# Tuning an antibody Fv against archaeal CutA

The surface this antibody covers on CutA, an archaeal divalent-cation tolerance protein, consists of two helical stretches and the loops that follow them. It is rich in glutamate, lysine and arginine, with a few leucines and threonines among the charges.

Target sequence: MMYLTYTPVKTTEEAKTLGRQLLEEKLAFCVNIIPNCSSIYLEKSKIKESDEAILIMKTNADFETLKKRISELHSYEIPAILKINVEDVNKEYLDWNSQP

Starting Fv: VH: EVQLQESGPSLVKPSQTLSLTCSVTGDPDEYARWSWIRKFPGNKLEYMGYIVGKIKTFYHPSLKSRISITRDTSKNQHYLQLSSVTTEDTATYYCANRFSDYWGEGTLVTVSA VL: DIVLTQSPATLSVTPGDSVSLSCRASQSVSRFLHWYQQKSHESPRLLIKYAKELQSGIPSRFSGSGSGTDFTLSINSVETEDFGMYFCQQDFDRPYTFGGGTKLEIK

In silico complex, binder last:
Amino acid sequence: MMYLTYTPVKTTEEAKTLGRQLLEEKLAFCVNIIPNCSSIYLEKSKIKESDEAILIMKTNADFETLKKRISELHSYEIPAILKINVEDVNKEYLDWNSQP
Amino acid sequence: EVQLQESGPSLVKPSQTLSLTCSVTGDPDEYARWSWIRKFPGNKLEYMGYIVGKIKTFYHPSLKSRISITRDTSKNQHYLQLSSVTTEDTATYYCANRFSDYWGEGTLVTVSA
Amino acid sequence: DIVLTQSPATLSVTPGDSVSLSCRASQSVSRFLHWYQQKSHESPRLLIKYAKELQSGIPSRFSGSGSGTDFTLSINSVETEDFGMYFCQQDFDRPYTFGGGTKLEIK
């Protein structure tokens, strides 16, 4: 039932704020923040580049609720919010997450 | 601890623009949601809107044509502008940071001729 | 818009009584329902967030329950400092909305 959610954000500080909020709301049980991401993408058939951070969330929450909350709190008007299904996870980690 | 304080005029004439400032002290989170809420006579509360970061906003649909929420992060301030006010905009105005559950003291604004 | 209906509108009690205040949402707000207290001439104070989470510094006589559409704020053994207005608020769906309030007053 665990899955990952991936969303780029403008800065590491934004990633921390959003991540803490999602943990408090129990929409994630762990977040990872990857700073210093160089993003290269197409915009109107031209190559663009920007610097971002990546917020990765480990969660079993309802994705529609999580997606809505990320969208409301994200500083971008149209943030990328990707659901990444998890095929398998080591049992010891699952057991650790089930503890209070 | 974060503290919030509203400031601005207590009396505004109909058709003018209401402008309020929220000053934030302490260690505010730049990416927290910063909100304006008002309380009408009769104890009805209305969530007017918020800003996240520097430019992303949400406004109550009934106010969308008249409201602007902006922020100056170098001064730790955020601002409410409400244009074309009427007597129905008479209320106590609060700024708040919903993430950390802090509210300002509120400021009563009366709209009258 | 999600309408929050609070009942009763006024609740008259004697200190020491235990009370329950109701908030009903017009559609599910999941657990994104919060309770505030507002005394005369004061700012709202958050008591309970996410339906059940008692905030730091709030007396343990306050508790919250419910999810979805039906929520309750309970006060076990009301004290004189508890009299005032109580509001529920949802931030599940925009526009965020408040209930109409329950006035807790001395009998």

Antibody residues are marked HC (heavy chain) or LC (light chain), and unmarked residues belong to CutA. Numbering is sequential along each chain. All structures and outcomes here are computed from predictions of the interface, and none is measured. Each candidate is built on and compared with the baseline, the best design so far.

## The heavy-chain loops and their light-chain neighbors

With HC Val52→Leu/HC Phe99→Ser, the modelled interaction gets stronger. The valine only grazes Glu72 and Leu73, whereas the longer leucine rests against Thr17 and Leu73, two good partners for a hydrophobic side chain. HC Phe99 lies against those same residues and Gln21, while its serine replacement just brushes Gln21 and Glu25.

The antibody also shifts on the target. HC Tyr31 gains contact with Lys16 and Arg20, and HC Arg33 forms a salt bridge with Glu25, while hydrogen bonds from HC Asp29 to Thr17 and HC Tyr31 to Thr11 disappear. The benefit may come from this reseating as much as from either side chain. Both edits enter the baseline.

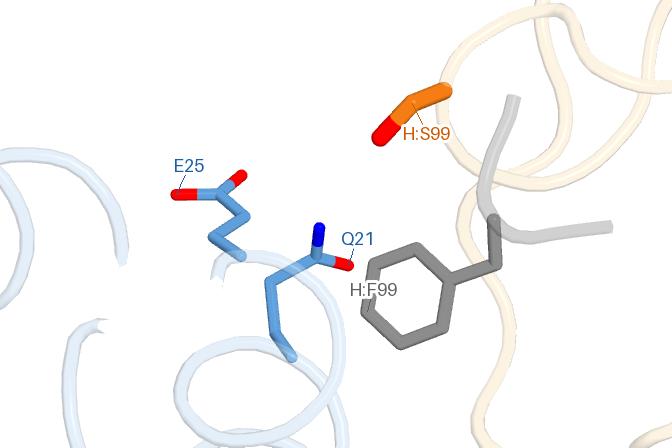
HC Phe99→Ser near Gln21 and Glu25, with the old binder laid onto the new pose, the old side chain gray, the new one orange and target residues blue. Each close-up shows one of several predicted models, with close polar atoms joined by dashes; only those that persist from model to model count as bonds in the text.

HC Lys56→Ala/LC Asp91→Ala is expected to be a weaker binder. The lysine lies along Leu73 and hydrogen-bonds to the His74 backbone, and alanine is too short to do either well. LC Ala91 keeps a backbone hydrogen bond to Arg69, but drops both the aspartate's salt bridge to that residue and its unfavorable closeness to Glu25. Either edit could be responsible.

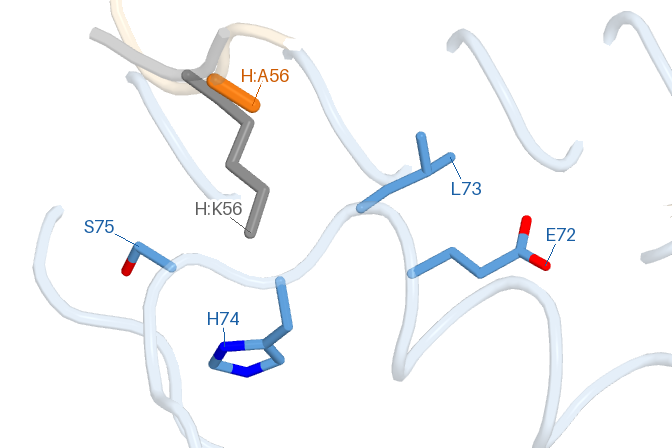
HC Lys56→Ala beside Glu72, Leu73, His74 and Ser75.

HC Tyr31→Arg/LC Asp93→Val weakens the modelled interaction. Arginine covers Lys16, Thr17 and Arg20 as tyrosine does and adds a salt bridge to Glu13, but it puts a positive charge beside two others. LC Val93 gives up the aspartate's salt bridge to Lys68. Repulsion and the lost pairing plausibly outweigh the new one.

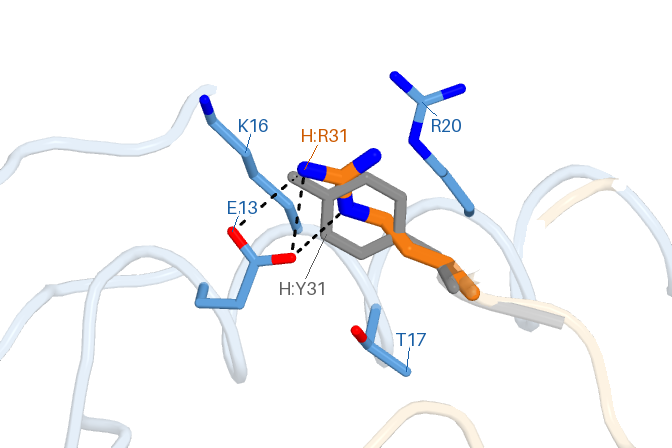
HC Tyr31→Arg among Glu13, Lys16, Thr17 and Arg20.

For LC Phe32→Gln/LC Tyr96→Lys, predicted binding is far weaker. In the baseline, LC Phe32 sits against Glu25, Leu27 and Thr65, and LC Tyr96 touches and hydrogen-bonds to Glu72. The candidate has no reliable docked structure, so the cost of losing these aromatic rings is only an inference.

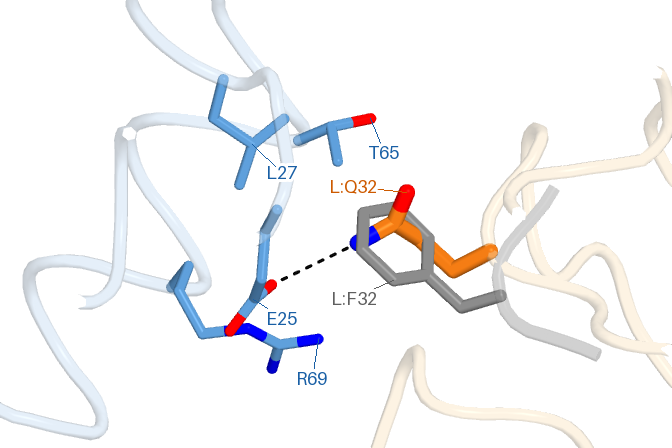
LC Phe32→Gln with Glu25, Leu27, Thr65 and Arg69.

HC Asp29→Glu/HC Arg33→His is expected to bind more weakly. Either acid at HC 29 pairs with Arg20. Histidine at HC 33 escapes the arginine's proximity to Arg69, but loses the Glu25 salt bridge and scarcely reaches Leu73. That lost bridge is the likelier cause, though HC Tyr31 also slips off Arg20.

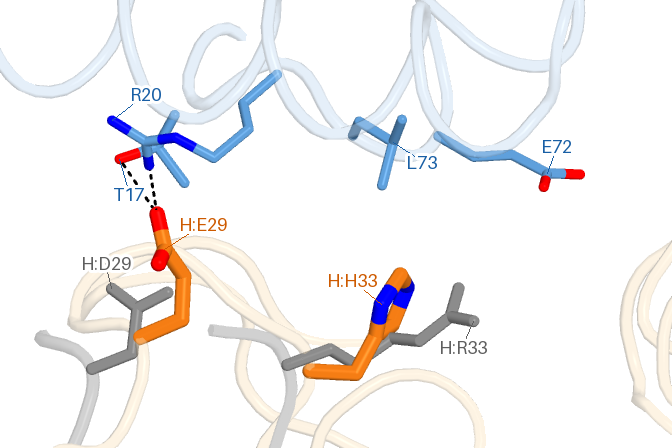
HC Asp29→Glu/HC Arg33→His near Thr17, Arg20, Glu72 and Leu73, with the old binder laid onto the new pose.

## The light chain around Glu24 to Leu27

LC Arg31→Tyr/LC Asp91→Ser strengthens the modelled interaction. Tyrosine keeps the arginine's hydrogen bonds to the backbone of Glu25 and Lys26, and also lays its ring against Lys26, without bringing a positive charge near that lysine. LC Ser91 retains the backbone bond to Arg69, giving up the salt bridge but removing an acid from beside Glu25. Nearby, LC Tyr50 gains a hydrogen bond to Glu24 and contact with Glu24 and Lys26. The two edits cannot be credited separately, and both join the baseline.

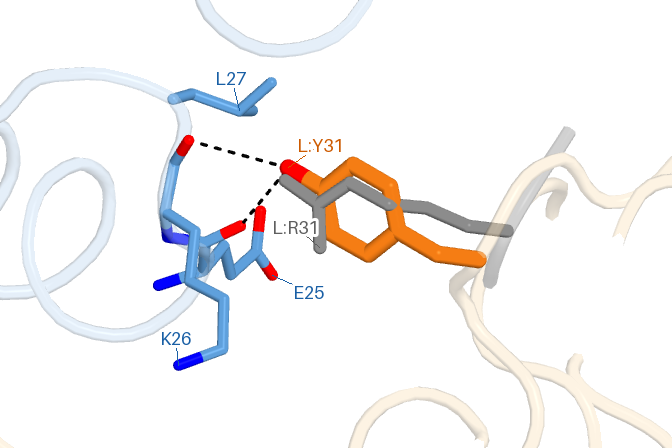
LC Arg31→Tyr alongside Glu25, Lys26 and Leu27.

LC Lys52→Thr/LC Glu53→Asp leaves the modelled interaction essentially unchanged. Neither residue at LC 52 makes lasting contact, and aspartate at LC 53 pairs with Lys26 just as glutamate does. The charge there seems to matter more than the length. The baseline stays as it is.

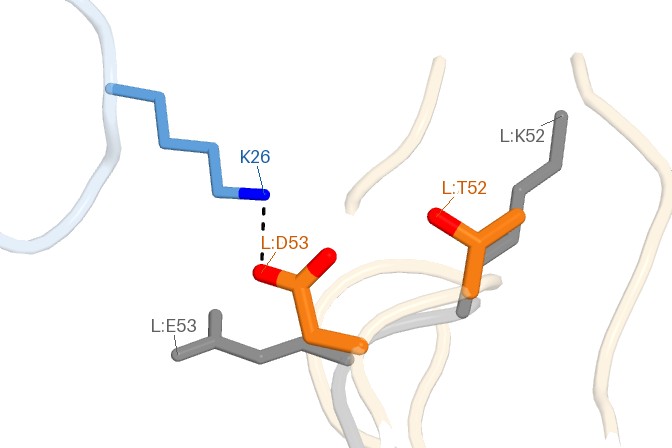
LC Lys52→Thr/LC Glu53→Asp near Lys26.

## Both chains along the helices

With HC Tyr31→Asn/LC Tyr50→His, a weaker binder is expected. Asparagine hydrogen-bonds to Thr17 but no longer spans Lys16 and Arg20. Histidine keeps only the Glu25 contact, losing the tyrosine's hold on Glu24 and Lys26. Both smaller residues cover less of the long charged side chains, whose hydrocarbon stems suit a broad ring.

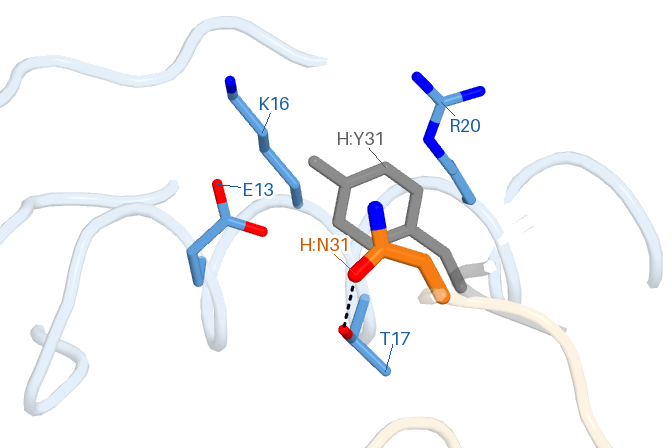
HC Tyr31→Asn with Glu13, Lys16, Thr17 and Arg20.

The modelled interaction gets weaker with HC Leu52→Val/HC Lys56→Thr. Valine touches Thr17 and Gln21 but lets go of Leu73. Threonine still meets Leu73 but lacks the lysine's bond to the His74 backbone. HC Ile55 also loses Glu14 and Thr17, and new hydrogen bonds to Glu13 and Gln21 apparently do not compensate.

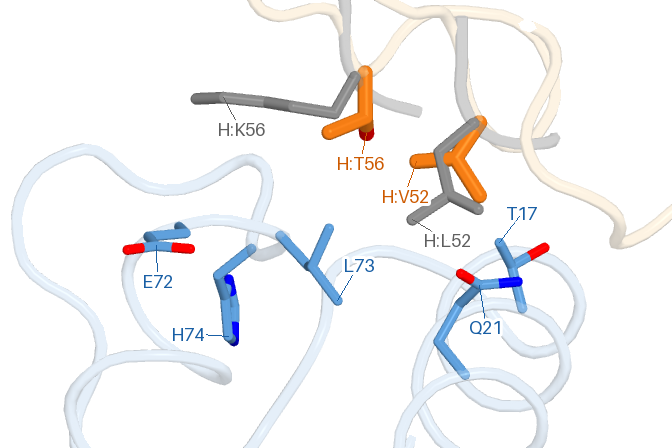
HC Leu52→Val/HC Lys56→Thr among Thr17, Gln21, Glu72, Leu73 and His74.

HC Ser99→His/LC Tyr31→Asp is predicted to be a much weaker binder. In the current baseline HC Ser99 hydrogen-bonds to Glu24, which histidine hardly touches. LC Asp31, short and negative beside an acidic patch, loses all the tyrosine's contacts with Glu25 and Lys26. Glu24 also loses its salt bridge to LC Lys49 and its hydrogen bond to LC Tyr50, suggesting that this whole edge loosens.

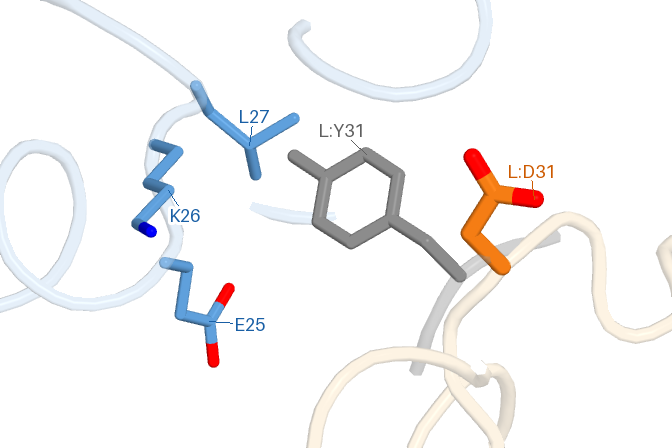
LC Tyr31→Asp near Glu25, Lys26 and Leu27.

HC Leu52→Trp/LC Ser91→Tyr makes the modelled interaction much weaker. Tryptophan adds Leu18 and Gln21 to the leucine's contacts, and LC Tyr91 keeps the same backbone bond to Arg69. However, HC Tyr31 leaves Lys16 and Arg20, and HC Ser99 loses its bond to Glu24. The added bulk probably displaces neighbors, so touching more residues locally need not help.

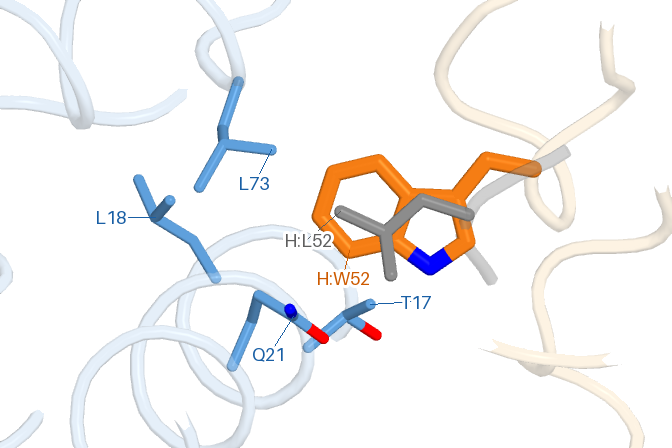
HC Leu52→Trp against Thr17, Leu18, Gln21 and Leu73.

## CDR-L1, CDR-L3 and CDR-H2

For LC Tyr31→Glu/LC Phe92→Trp, the expected binding is far weaker. Like aspartate, glutamate at LC 31 fails to hold Glu25 and Lys26, and the bonds from LC Lys49 and LC Tyr50 to Glu24 vanish again. LC Trp92 leans on Lys68 and keeps the backbone bond to it, but loses the one to Arg69.

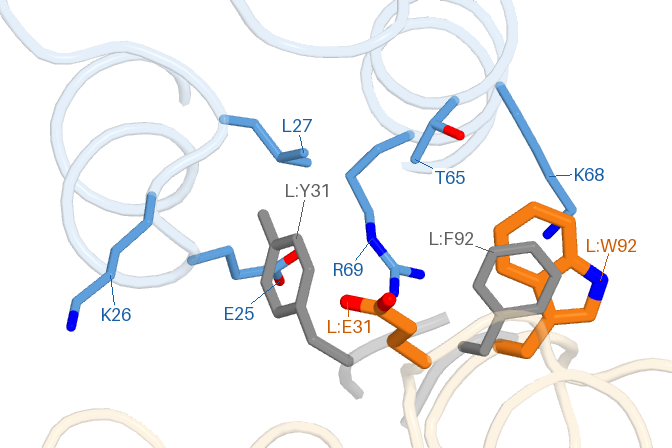
LC Tyr31→Glu/LC Phe92→Trp with Glu25, Lys26, Leu27, Thr65, Lys68 and Arg69.

HC Ile55→Val/LC Tyr31→Ser sharply weakens the modelled interaction. Valine, one carbon shorter, loses the isoleucine's contact with Glu14 and Thr17. LC Ser31 makes no lasting contact either, and LC Tyr50 comes away from Glu24 and Lys26. Since serine is neutral, charge alone cannot explain the lost contacts at LC 31. Reach and a suitable hydrogen-bond donor, which arginine and tyrosine share, probably matter.

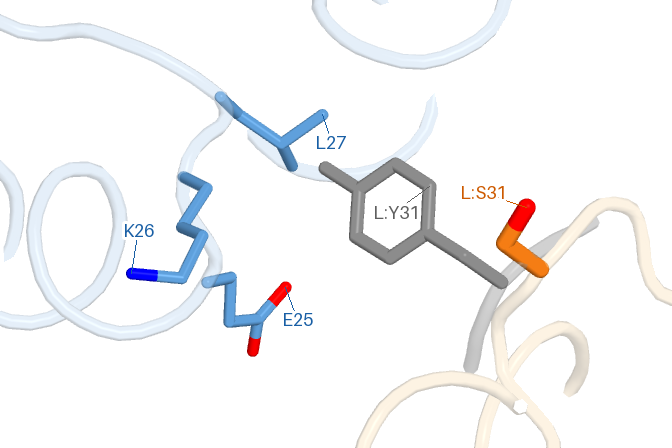
LC Tyr31→Ser beside Glu25, Lys26 and Leu27.

LC Phe32→Pro/LC Arg94→Tyr is expected to be a far weaker binder. It replaces the ring on Glu25, Leu27 and Thr65, along with the arginine resting on Glu72, and the prediction settles on no dependable arrangement. Proline may distort the loop. Both candidates that replace LC Phe32 behave this way, which suggests the ring is important, although each carries a second edit.

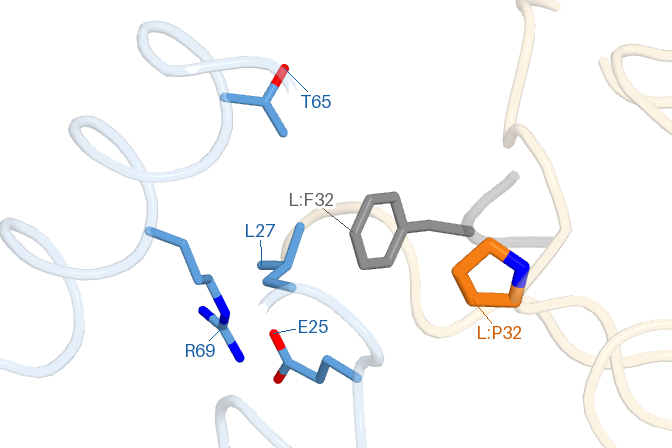
LC Phe32→Pro with Glu25, Leu27, Thr65 and Arg69.

With HC Leu52→Val/LC Phe92→Tyr, the modelled interaction gets weaker. LC Tyr92 preserves both backbone bonds to Lys68 and Arg69. HC Val52 again loses Leu73, and HC Ile55 again comes off Thr17, making the shorter side chain the more likely cause.

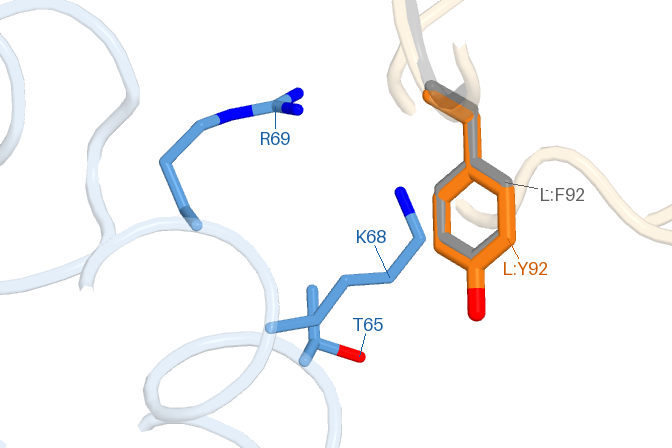
LC Phe92→Tyr near Thr65, Lys68 and Arg69.

## What CutA wants from a binder

The best design carries HC Val52→Leu/HC Phe99→Ser/LC Arg31→Tyr/LC Asp91→Ser. It is expected to be a much stronger binder than the starting Fv, with moderate confidence in the predicted interface.

Final Fv: VH: EVQLQESGPSLVKPSQTLSLTCSVTGDPDEYARWSWIRKFPGNKLEYMGYILGKIKTFYHPSLKSRISITRDTSKNQHYLQLSSVTTEDTATYYCANRSSDYWGEGTLVTVSA VL: DIVLTQSPATLSVTPGDSVSLSCRASQSVSYFLHWYQQKSHESPRLLIKYAKELQSGIPSRFSGSGSGTDFTLSINSVETEDFGMYFCQQSFDRPYTFGGGTKLEIK

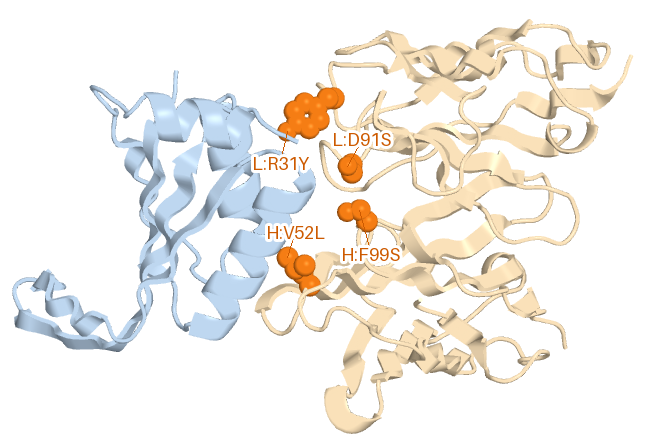
The whole final complex, with CutA pale blue, the antibody pale orange and side chains that differ from the start shown as orange spheres.

Because the edits come in pairs, preferences at single positions remain inferences. On the light chain, the predictions favor aromatic rings over Glu24 to Leu27: tyrosines at LC 31 and LC 50 that both pack and hydrogen-bond, and phenylalanine at LC 32. On the heavy chain, they favor leucine at HC 52 bridging Thr17 and Leu73, isoleucine at HC 55, and tyrosine at HC 31 across Lys16 and Arg20. Small serines suit HC 99 and LC 91.

Around these, the favored design pairs HC Arg33 with Glu25, LC Lys49 with Glu24, an acid at LC 53 with Lys26, and LC Asp93 with Lys68, while HC Lys56 reaches the His74 backbone. The predictions argue against short or acidic residues at LC 31, losing the ring at LC 32, a positive charge at HC 31, shortening HC 52, HC 55 or HC 56, and adding bulk at HC 52 and LC 91 together.